# A nanobody against a polyhydroxyalkanoic acid system protein

A tyrosine near the end of a helix stands out at this site, beside a second helix bearing small hydrophobic residues and several glutamates. The target is a polyhydroxyalkanoic acid system protein from Halieaceae, possibly one domain of it, and the binder is a nanobody. All structures and binding effects here are model predictions, not experimental findings.

Target sequence: MSDIRLSRTHSLSSEEREVVMSALVEYLVETLNATVKRSTDRVTFRGKGYGGHVTLDAGTVEGSVRLGGMMKPLKGVISREIGKVLDNYLGAP

Starting nanobody: QVQLVESGGGLVQPGRSLRLSCAASGYIEDILLEAWYRQAPGKQRELVASIGVGGGTFYADSVKGRFTISRDNGKNTVYLQMNSLKPEDTAVYYCNVNFNDYWGQGTQVTVSS

A model of the two together, with the target as the first chain:
Amino acid sequence: MSDIRLSRTHSLSSEEREVVMSALVEYLVETLNATVKRSTDRVTFRGKGYGGHVTLDAGTVEGSVRLGGMMKPLKGVISREIGKVLDNYLGAP
Amino acid sequence: QVQLVESGGGLVQPGRSLRLSCAASGYIEDILLEAWYRQAPGKQRELVASIGVGGGTFYADSVKGRFTISRDNGKNTVYLQMNSLKPEDTAVYYCNVNFNDYWGQGTQVTVSS
């Protein structure tokens, strides 16, 4: 059961999708110090007080995040920021 | 609010080099990647190169081995070094952040004898 779940549509080409997923892995590891596992269209991550995944297929991006107890009060703020990031990268639906 | 300003384009002969610069003004939050696109007359804008926050790069097949993208993290500036230019590289070049839909004016590169 995830605390935060967001999805958006997109029109990225297959090259752009691979670039986004590779950059997302780098961000999670380099900036957020998360442990990351990557498959073809999914990135799974785990960090301090959070974990989840991002799935990016041909027309849809979906993100799911679980929050630990200390971070649950921030659910609304975190959900809003993730929404802004998805809109910024992929345009508003 | 971010504004991206491309510079460094010009008219050059085939086989020569140019270095494009993309300067960001304003505040950019949560940069995941920066990219260069180009658009030739009558064609759609295409991804040329990208660089992620961790330094990983991508290049379109048509420019591999000739173009190099790089970033100076301290100067908020991204570069595209274009070597061995061909007439096919003639286009307006645009930089982009996070594949968003904000675009600058671009910088014209014309490769002609």
């Amino acid at each position: 059961m995830s605390d935060i779940r967001l999805s958006r549509t997109h029109s990225l080409s297959s090259e752009e999708r691979e670039v986004v997923m590779s950059a997302l892995v780098e961000y999670l590891v380099e900036t957020l110090n998360a442990t990351v596992k990557r498959s073809t269209d999914r990135v799974t991550f785990r960090g301090k007080g959070y974990g989840g995944h991002v799935t990016l297929d041909a027309g849809t991006v979906e993100g799911s995040v679980r929050l630990g107890g200390m971070m649950k009060p921030l659910k609304g703020v975190i959900s809003r920021e993730i929404g802004k990031v998805l809109d910024n990268y992929l345009g508003a639906p | 609010q971010v504004q991206l300003v491309e510079s460094g384009g010009g008219l050059v002969q085939p086989g020569r080099s140019l270095r494009l610069s993309c300067a960001a003004s304003g505040y950019i939050e949560d940069i995941l990647l920066e990219a260069w696109y180009r658009q030739a007359p009558g064609k759609q804008r295409e991804l040329v190169a990208s660089i992620g926050v961790g330094g990983g790069t991508f290049y379109a097949d048509s420019v591999k081995g000739r173009f190099t993208i790089s970033r100076d993290n301290g100067k908020n500036t991204v570069y595209l070094q274009m070597n061995s230019l061909k007439p096919e590289d003639t286009a307006v070049y645009y930089c982009n952040v996070n594949f968003n839909d904000y675009w600058g004016q671009g910088t014209q590169v014309t490769v002609s004898s």

Numbering runs sequentially along each chain, without an antibody scheme. Every replacement is in the nanobody. Each mutant is built on the current lead, the best design so far, and its replacements carry forward only if it takes over.

## CDR2 and the glutamate-bearing helix

Good or bad for binding: Gly52Ser? This CDR2 glycine only grazes target Glu26.

Result: Good, as predicted, and the mutant becomes the current lead. Ser52 hydrogen-bonds to Glu26, as does the backbone of binder Gly55, while binder Leu33 trades target Val20 and Ala23 for Tyr89. A small hydroxyl suits a carboxylate, which probably explains the gain.

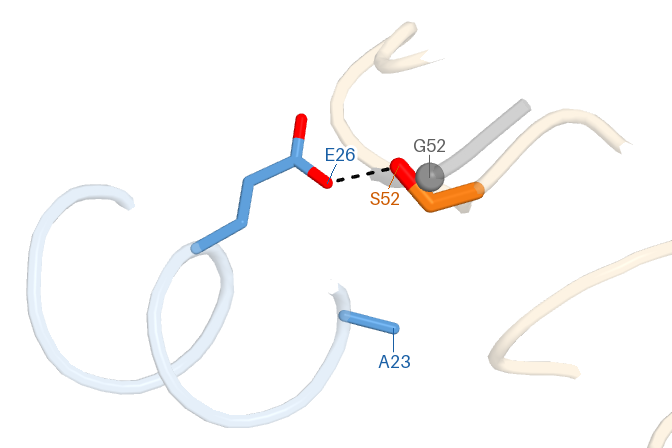
Gly52Ser near target Ala23 and Glu26, with the old side chain gray, the new one orange and target residues blue, as in all close-ups. These views use one predicted model apiece and draw its polar contacts as dashes; only those that persist from model to model count as bonds in the text.

What's the likely effect of Asp30Pro/Gly55Arg/Gly56Ile? Asp30 lies near the like-charged target Glu81, and both glycines hydrogen-bond to target Glu26 through their backbones.

Result: Likely a large loss in binding. No reliable pose emerges. Proline may constrain CDR1, or branched isoleucine may distort the CDR2 turn, but the replacements cannot be judged separately.

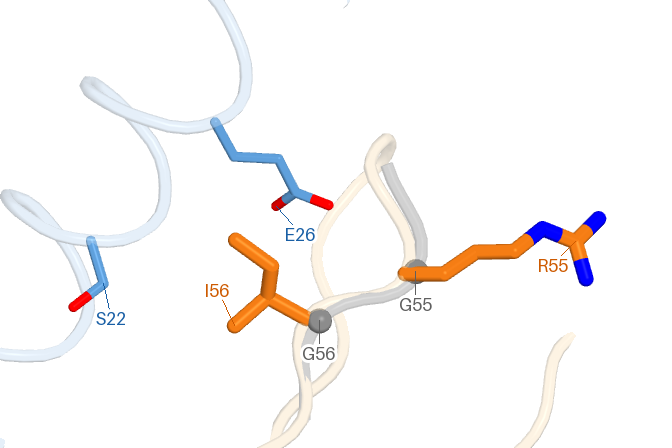
Gly56Ile and Gly55Arg near target Ser22 and Glu26, with the mutant laid onto the earlier pose.

## CDR1 and its neighbouring loops

Is Asp30Gln/Asn98Ala/Asn100His expected to be affinity-enhancing or affinity-reducing? Asp30 sits near target Glu81, Asn98 rests on target Tyr89, and Asn100 brushes target Asn88 and Gly91.

Result: Expected to be reducing. The mutant has no dependable pose, so contacts offer no explanation. Any benefit from removing the negative charge is apparently outweighed.

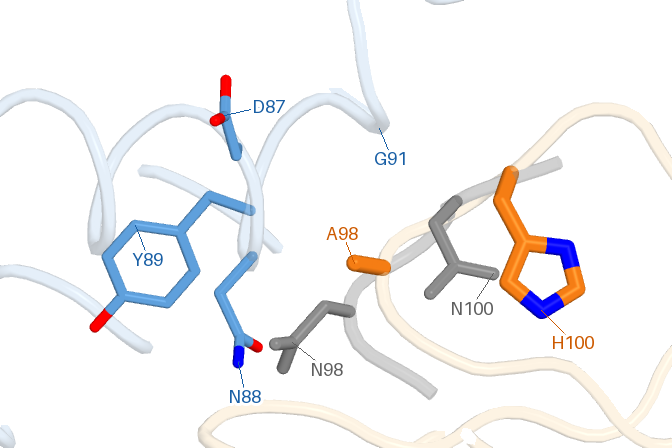
Asn98Ala and Asn100His near target Asp87, Asn88, Tyr89 and Gly91.

Good or bad for binding: Asp30Asn/Glu34Trp/Phe58Tyr? Asp30 still faces target Glu81, Glu34 has no lasting target contact, and Phe58 lies against target Glu15 and Val19.

Result: Predicted to be good, giving a new current lead. Tyr58 keeps the ring's contacts, while neither Asn30 nor Trp34 steadily touches the target. Shedding two negative charges may help against this acidic surface, though no single replacement can take the credit.

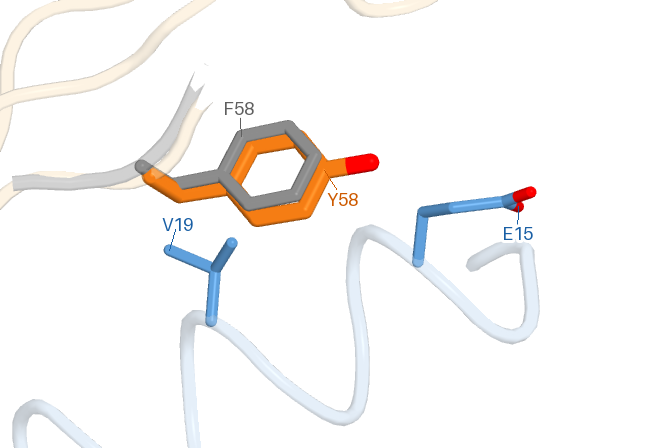
Phe58Tyr beside target Glu15 and Val19.

What's the likely effect of Leu32Ile/Gly55Leu/Asp101Glu? Leu32 packs against target Tyr89, the Gly55 backbone binds target Glu26, and Asp101 rests on target Gly91.

Result: Likely a large loss in binding. The pose shifts. Ile32 still meets Tyr89, but Leu55 loses the hydrogen bond, Glu101 hardly reaches Gly91, and binder Tyr58 leaves target Glu15. A loosened CDR2 grip is one plausible cause.

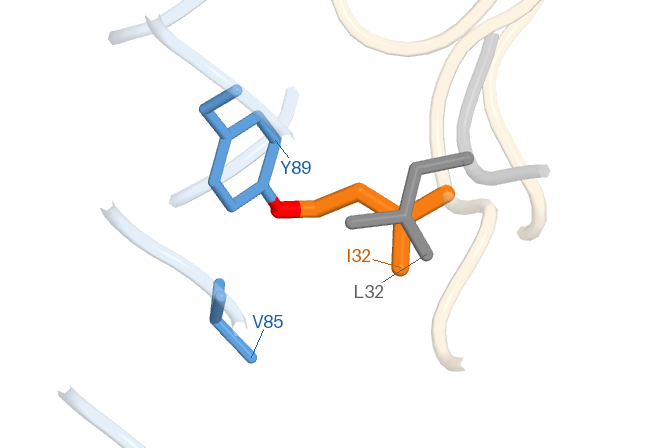
Leu32Ile beside target Val85 and Tyr89.

## CDR3, the turn at 55 and the rim of the site

Is Asp101Lys expected to be affinity-enhancing or affinity-reducing? The aspartate leans on target Gly91, just beyond the helix carrying Tyr89.

Result: Expected to be neither, so the current lead stays. Lys101 skims target Gly91, Ala92 and Pro93. Reversing the charge probably matters little because this stretch has no charged side chain to pair with.

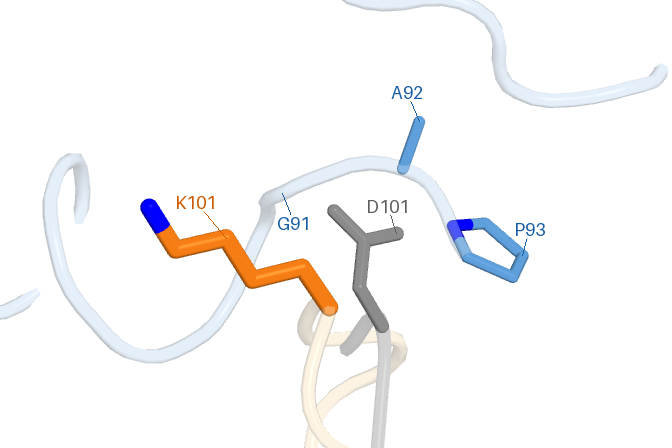
Asp101Lys near target Gly91, Ala92 and Pro93.

Good or bad for binding: Tyr102Arg? The tyrosine makes only glancing contact with target Pro93.

Result: Neither good nor bad in the prediction, and it is not kept. Arg102 finds no steady partner. Binder Leu32 gains target Val85 while binder Asp101 loses Gly91, which may amount to an even trade.

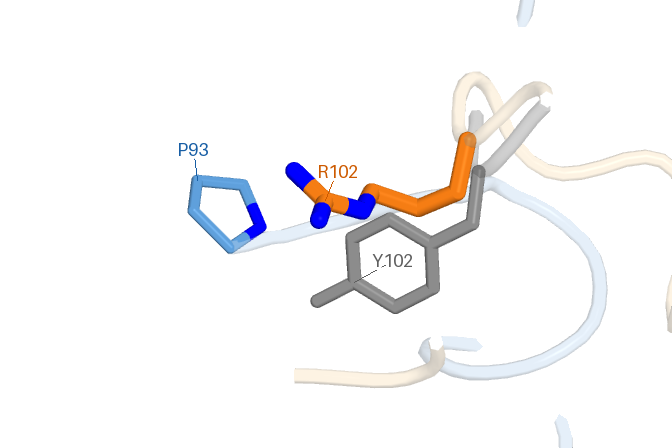
Tyr102Arg near target Pro93.

What's the likely effect of Asn98Leu? The asparagine sits against the ring of target Tyr89.

Result: Likely a large loss in binding, with no trustworthy pose. Leucine might seem a natural partner for an aromatic ring, but this position may lack room for it or need a backbone shape that asparagine adopts more readily.

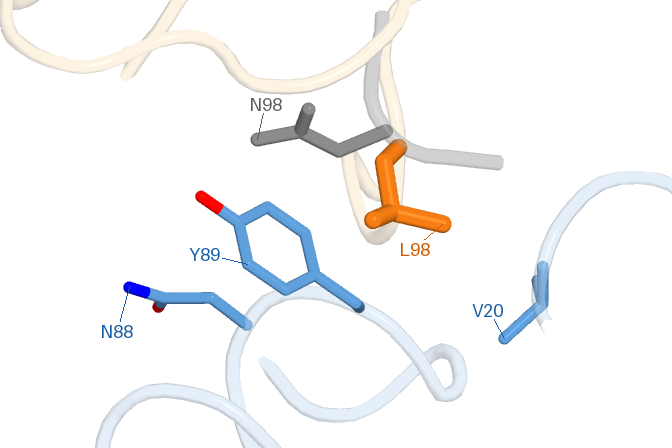
Asn98Leu near target Val20, Asn88 and Tyr89, with the mutant laid onto the earlier pose.

Is Gly55Pro expected to be affinity-enhancing or affinity-reducing? Back in CDR2, this glycine offers a backbone hydrogen bond to target Glu26.

Result: Expected to be reducing. Pro55 presses against target Glu26 and Glu30, and binder Tyr58 loses target Glu15. Proline has no backbone NH to donate, and packing seems a poor substitute.

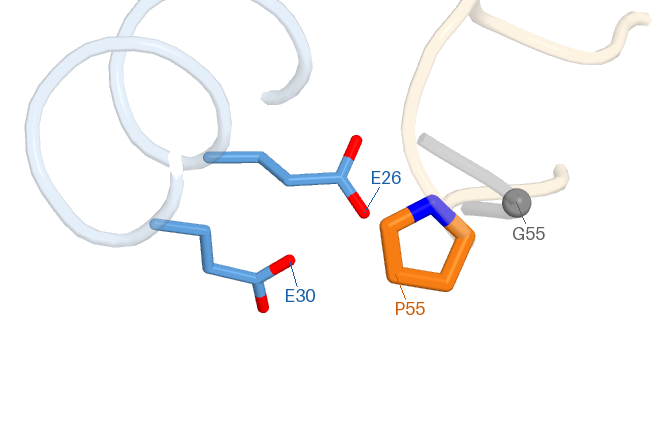
Gly55Pro beside target Glu26 and Glu30.

Good or bad for binding: Gly55Arg/Asn98Gly/Tyr102Arg? Gly55 bonds to target Glu26, Asn98 lies on target Tyr89, and Tyr102 grazes target Pro93.

Result: Good, by prediction, and this becomes the current lead. Arg55 keeps the backbone bond, so glycine is not essential there. Gly98 only brushes Tyr89, and Arg102 brushes target Asn88. Binder Leu32 gains a backbone hydrogen bond to Tyr89, binder Leu33 reaches target Val19, and binder Asp101 eases off Gly91.

Glycine may let the loops settle closer, and arginine suits an acidic target. Tyr102Arg alone changed little, but the contributions here cannot be separated.

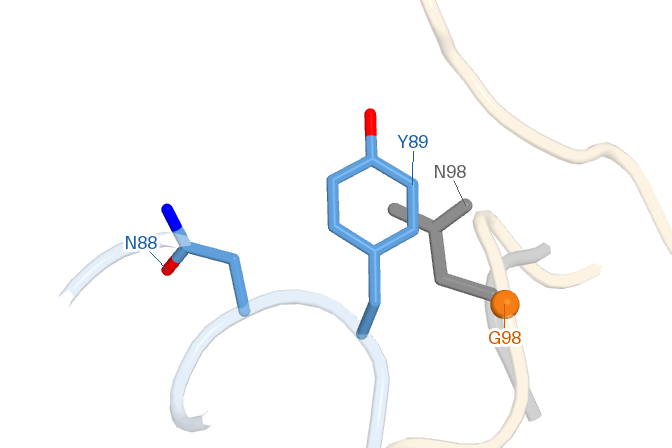
Asn98Gly beside target Asn88 and Tyr89.

What's the likely effect of Asp101Tyr? The aspartate now lightly touches target Gly91 and Ala92.

Result: Likely a loss in binding. Tyr101 makes only faint contact with target Ser11 and Leu90. Lysine was tolerated in an earlier lead, so the trouble may be a bulky ring with nowhere to settle.

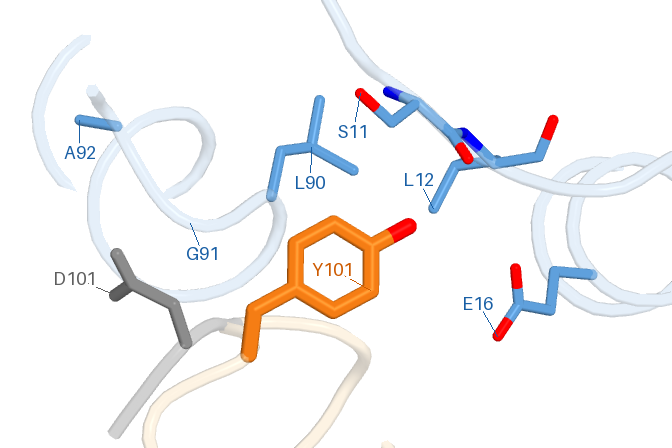
Asp101Tyr near target Ser11, Leu12, Glu16, Leu90, Gly91 and Ala92.

Is Asn100Lys expected to be affinity-enhancing or affinity-reducing? The asparagine now hydrogen-bonds to the backbone of target Asn88.

Result: Expected to be reducing. Lys100 rests against Asn88 without that bond. A short amide probably reaches the backbone at this helix end more precisely than a long, flexible lysine.

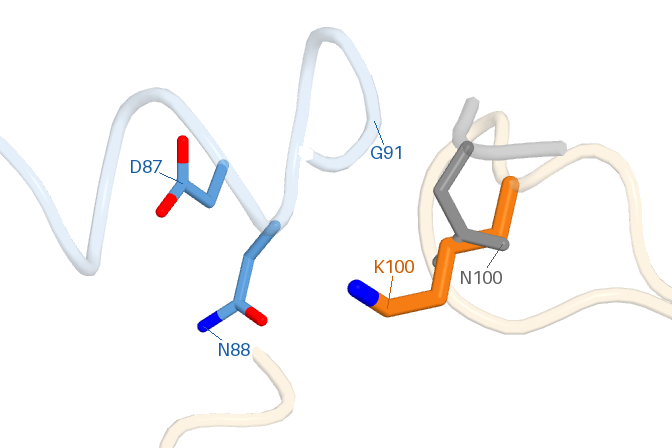
Asn100Lys near target Asp87, Asn88 and Gly91.

Good or bad for binding: Ile28Thr? This CDR1 isoleucine has no persistent contact with the target.

Result: Predicted to be good, and the mutant takes over as current lead. Thr28 makes no steady contact either, but binder Val97 now packs against target Tyr89 and binder Arg102 hydrogen-bonds to the target Asn88 backbone. The effect looks indirect, and the contacts do not reveal how it arises.

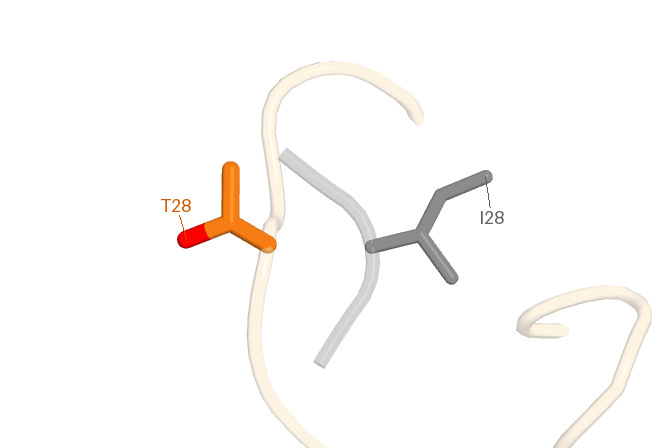
Ile28Thr, with no target residue close enough to be drawn.

## The polar and hydrophobic contacts across the two helices

What's the likely effect of Val53Ile/Gly54Asp/Arg102Tyr? Val53 grazes target Tyr27, the Gly54 backbone bonds to target Glu26, and Arg102 bonds to the target Asn88 backbone.

Result: Likely a large loss in binding. Ile53 packs against Tyr27 and Asp54 hydrogen-bonds to target Thr31, but Asp54 also brings negative charge against Glu26. The backbone bonds from binder residues 54 and 55 to Glu26 disappear, as does that from binder Leu32 to Tyr89, and Tyr102 has no steady partner. Repulsion is a reasonable suspect, though it is not isolated.

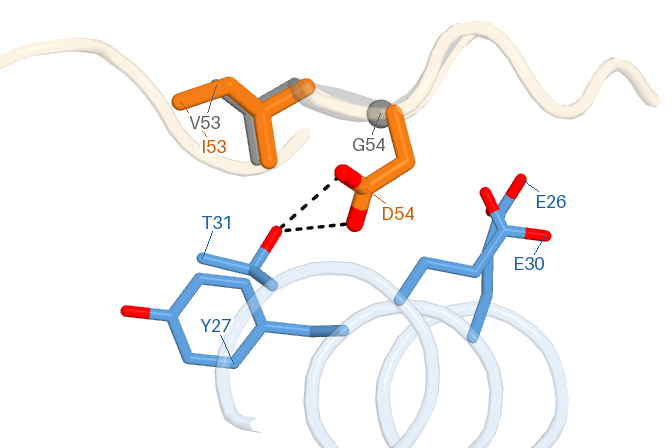
Gly54Asp and Val53Ile near target Glu26, Tyr27, Glu30 and Thr31.

Is Tyr27Val/Tyr58Pro/Phe99Ser expected to be affinity-enhancing or affinity-reducing? Binder Tyr27 brushes target Tyr89, and Tyr58 covers target Glu15 and Val19. Phe99 nestles among target Leu12, Glu16, Val19 and Val20, with a backbone-to-backbone hydrogen bond to Tyr89.

Result: Expected to be strongly reducing. The nanobody adopts a different pose, with Val27 near target Glu30 and Thr31, Pro58 on target Val77, and Ser99 bonded to the backbone of target Leu32. Removing three rings probably strips away the packing that held the original arrangement, with Phe99 having the most contacts to lose.

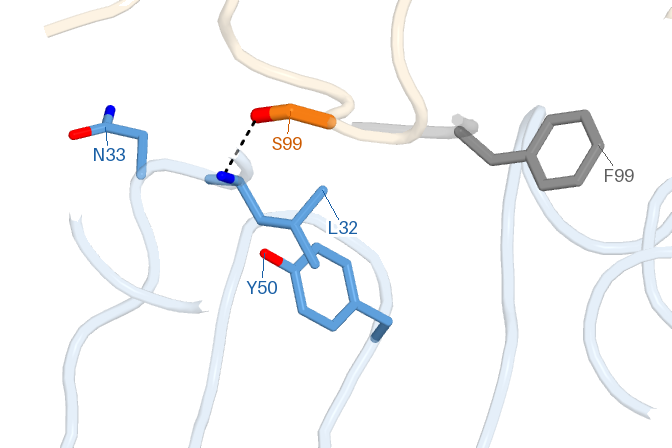
Phe99Ser near target Leu32, Asn33 and Tyr50, with the old binder laid onto the new pose.

Good or bad for binding: Leu32Arg/Ser50Thr/Ser52Arg? Binder Leu32 packs against target Val85 and Tyr89 and bonds to Tyr89 through its backbone. Ser50 grazes target Val19, and Ser52 hydrogen-bonds to target Glu26.

Result: Predicted to be very bad, with no credible pose. One arginine puts charge into a hydrophobic contact, and the other replaces a compact hydrogen-bonding residue. Either could be disruptive, even on an acidic target.

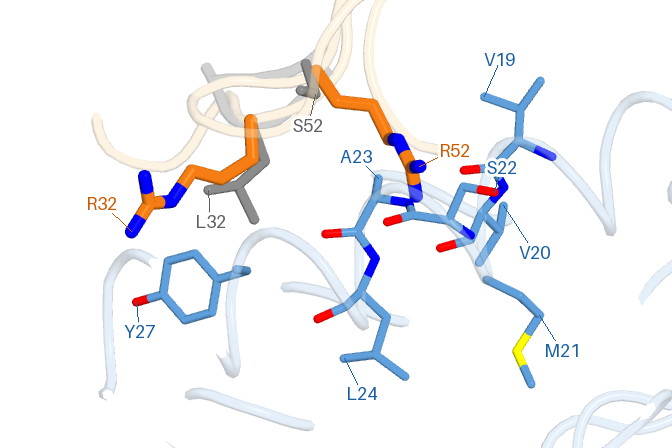
Leu32Arg and Ser52Arg near target Val19, Val20, Ala23 and Tyr27, with the mutant laid onto the earlier pose.

## Around target Tyr89

What's the likely effect of Val97Asp? The valine lies against target Tyr89.

Result: Likely a large loss in binding. No convincing pose is found. Aspartate probably sacrifices the nonpolar contact and forces a charge into a sheltered spot, perhaps unsettling the base of CDR3 too.

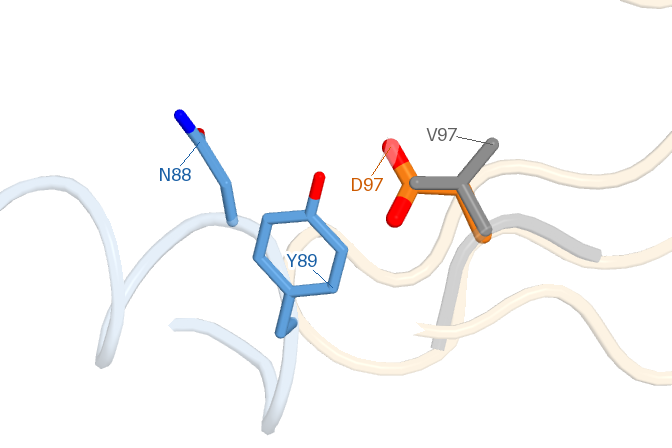
Val97Asp near target Asn88 and Tyr89, with the mutant laid onto the earlier pose.

Is Ile31Phe expected to be affinity-enhancing or affinity-reducing? The isoleucine only just reaches target Tyr89.

Result: Expected to be strongly reducing. Phe31 merely brushes target Asn88, and binder Leu32 switches its backbone bond from Tyr89 to Asn88. Binder Gly54 and Arg55 also lose their bonds to target Glu26. The larger ring seems to displace CDR1, with consequences reaching CDR2.

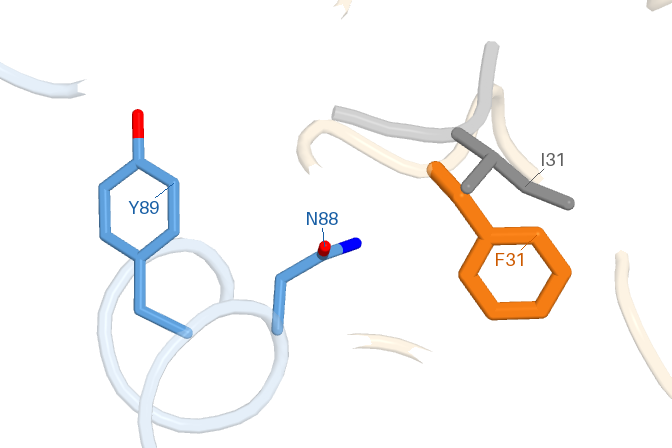
Ile31Phe near target Asn88 and Tyr89.

## What this target wants

The best design overall is the lead reached with Ile28Thr, carrying Ile28Thr/Asp30Asn/Glu34Trp/Gly52Ser/Gly55Arg/Phe58Tyr/Asn98Gly/Tyr102Arg. It is predicted to bind far better than the start, with moderate confidence in the modelled interface.

Final nanobody: QVQLVESGGGLVQPGRSLRLSCAASGYTENILLWAWYRQAPGKQRELVASISVGRGTYYADSVKGRFTISRDNGKNTVYLQMNSLKPEDTAVYYCNVGFNDRWGQGTQVTVSS

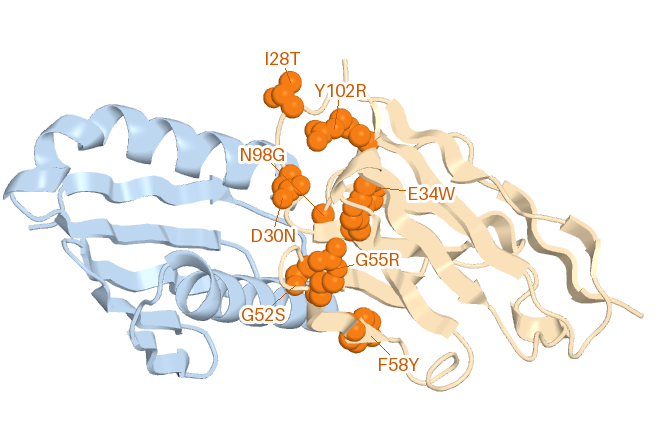
The whole final complex, with the target pale blue, the binder pale orange and side chains that differ from the start as orange spheres.

The predictions favor nonpolar side chains around target Tyr89, supplied by binder Leu32, Leu33 and Val97, with glycine at 98 in the best design. They favor rings on the neighbouring helix: binder Phe99 against target Leu12, Glu16, Val19 and Val20, and binder Tyr58 against target Glu15 and Val19.

The favored polar contacts are precise. Target Glu26 takes hydrogen bonds from binder Ser52 and the backbone of residues 54 to 56. The target Asn88 backbone takes them from binder Asn100 and Arg102, and target Glu16 from framework Tyr37.

The predictions argue against proline at binder position 55, aspartate at 97, leucine at 98, lysine at 100, and aromatic rings at 31 or 101. Less certainly, since these replacements came in groups, they discourage negative charge beside target Glu26, arginine at binder 32 or 52, and loss of the rings at 58 and 99.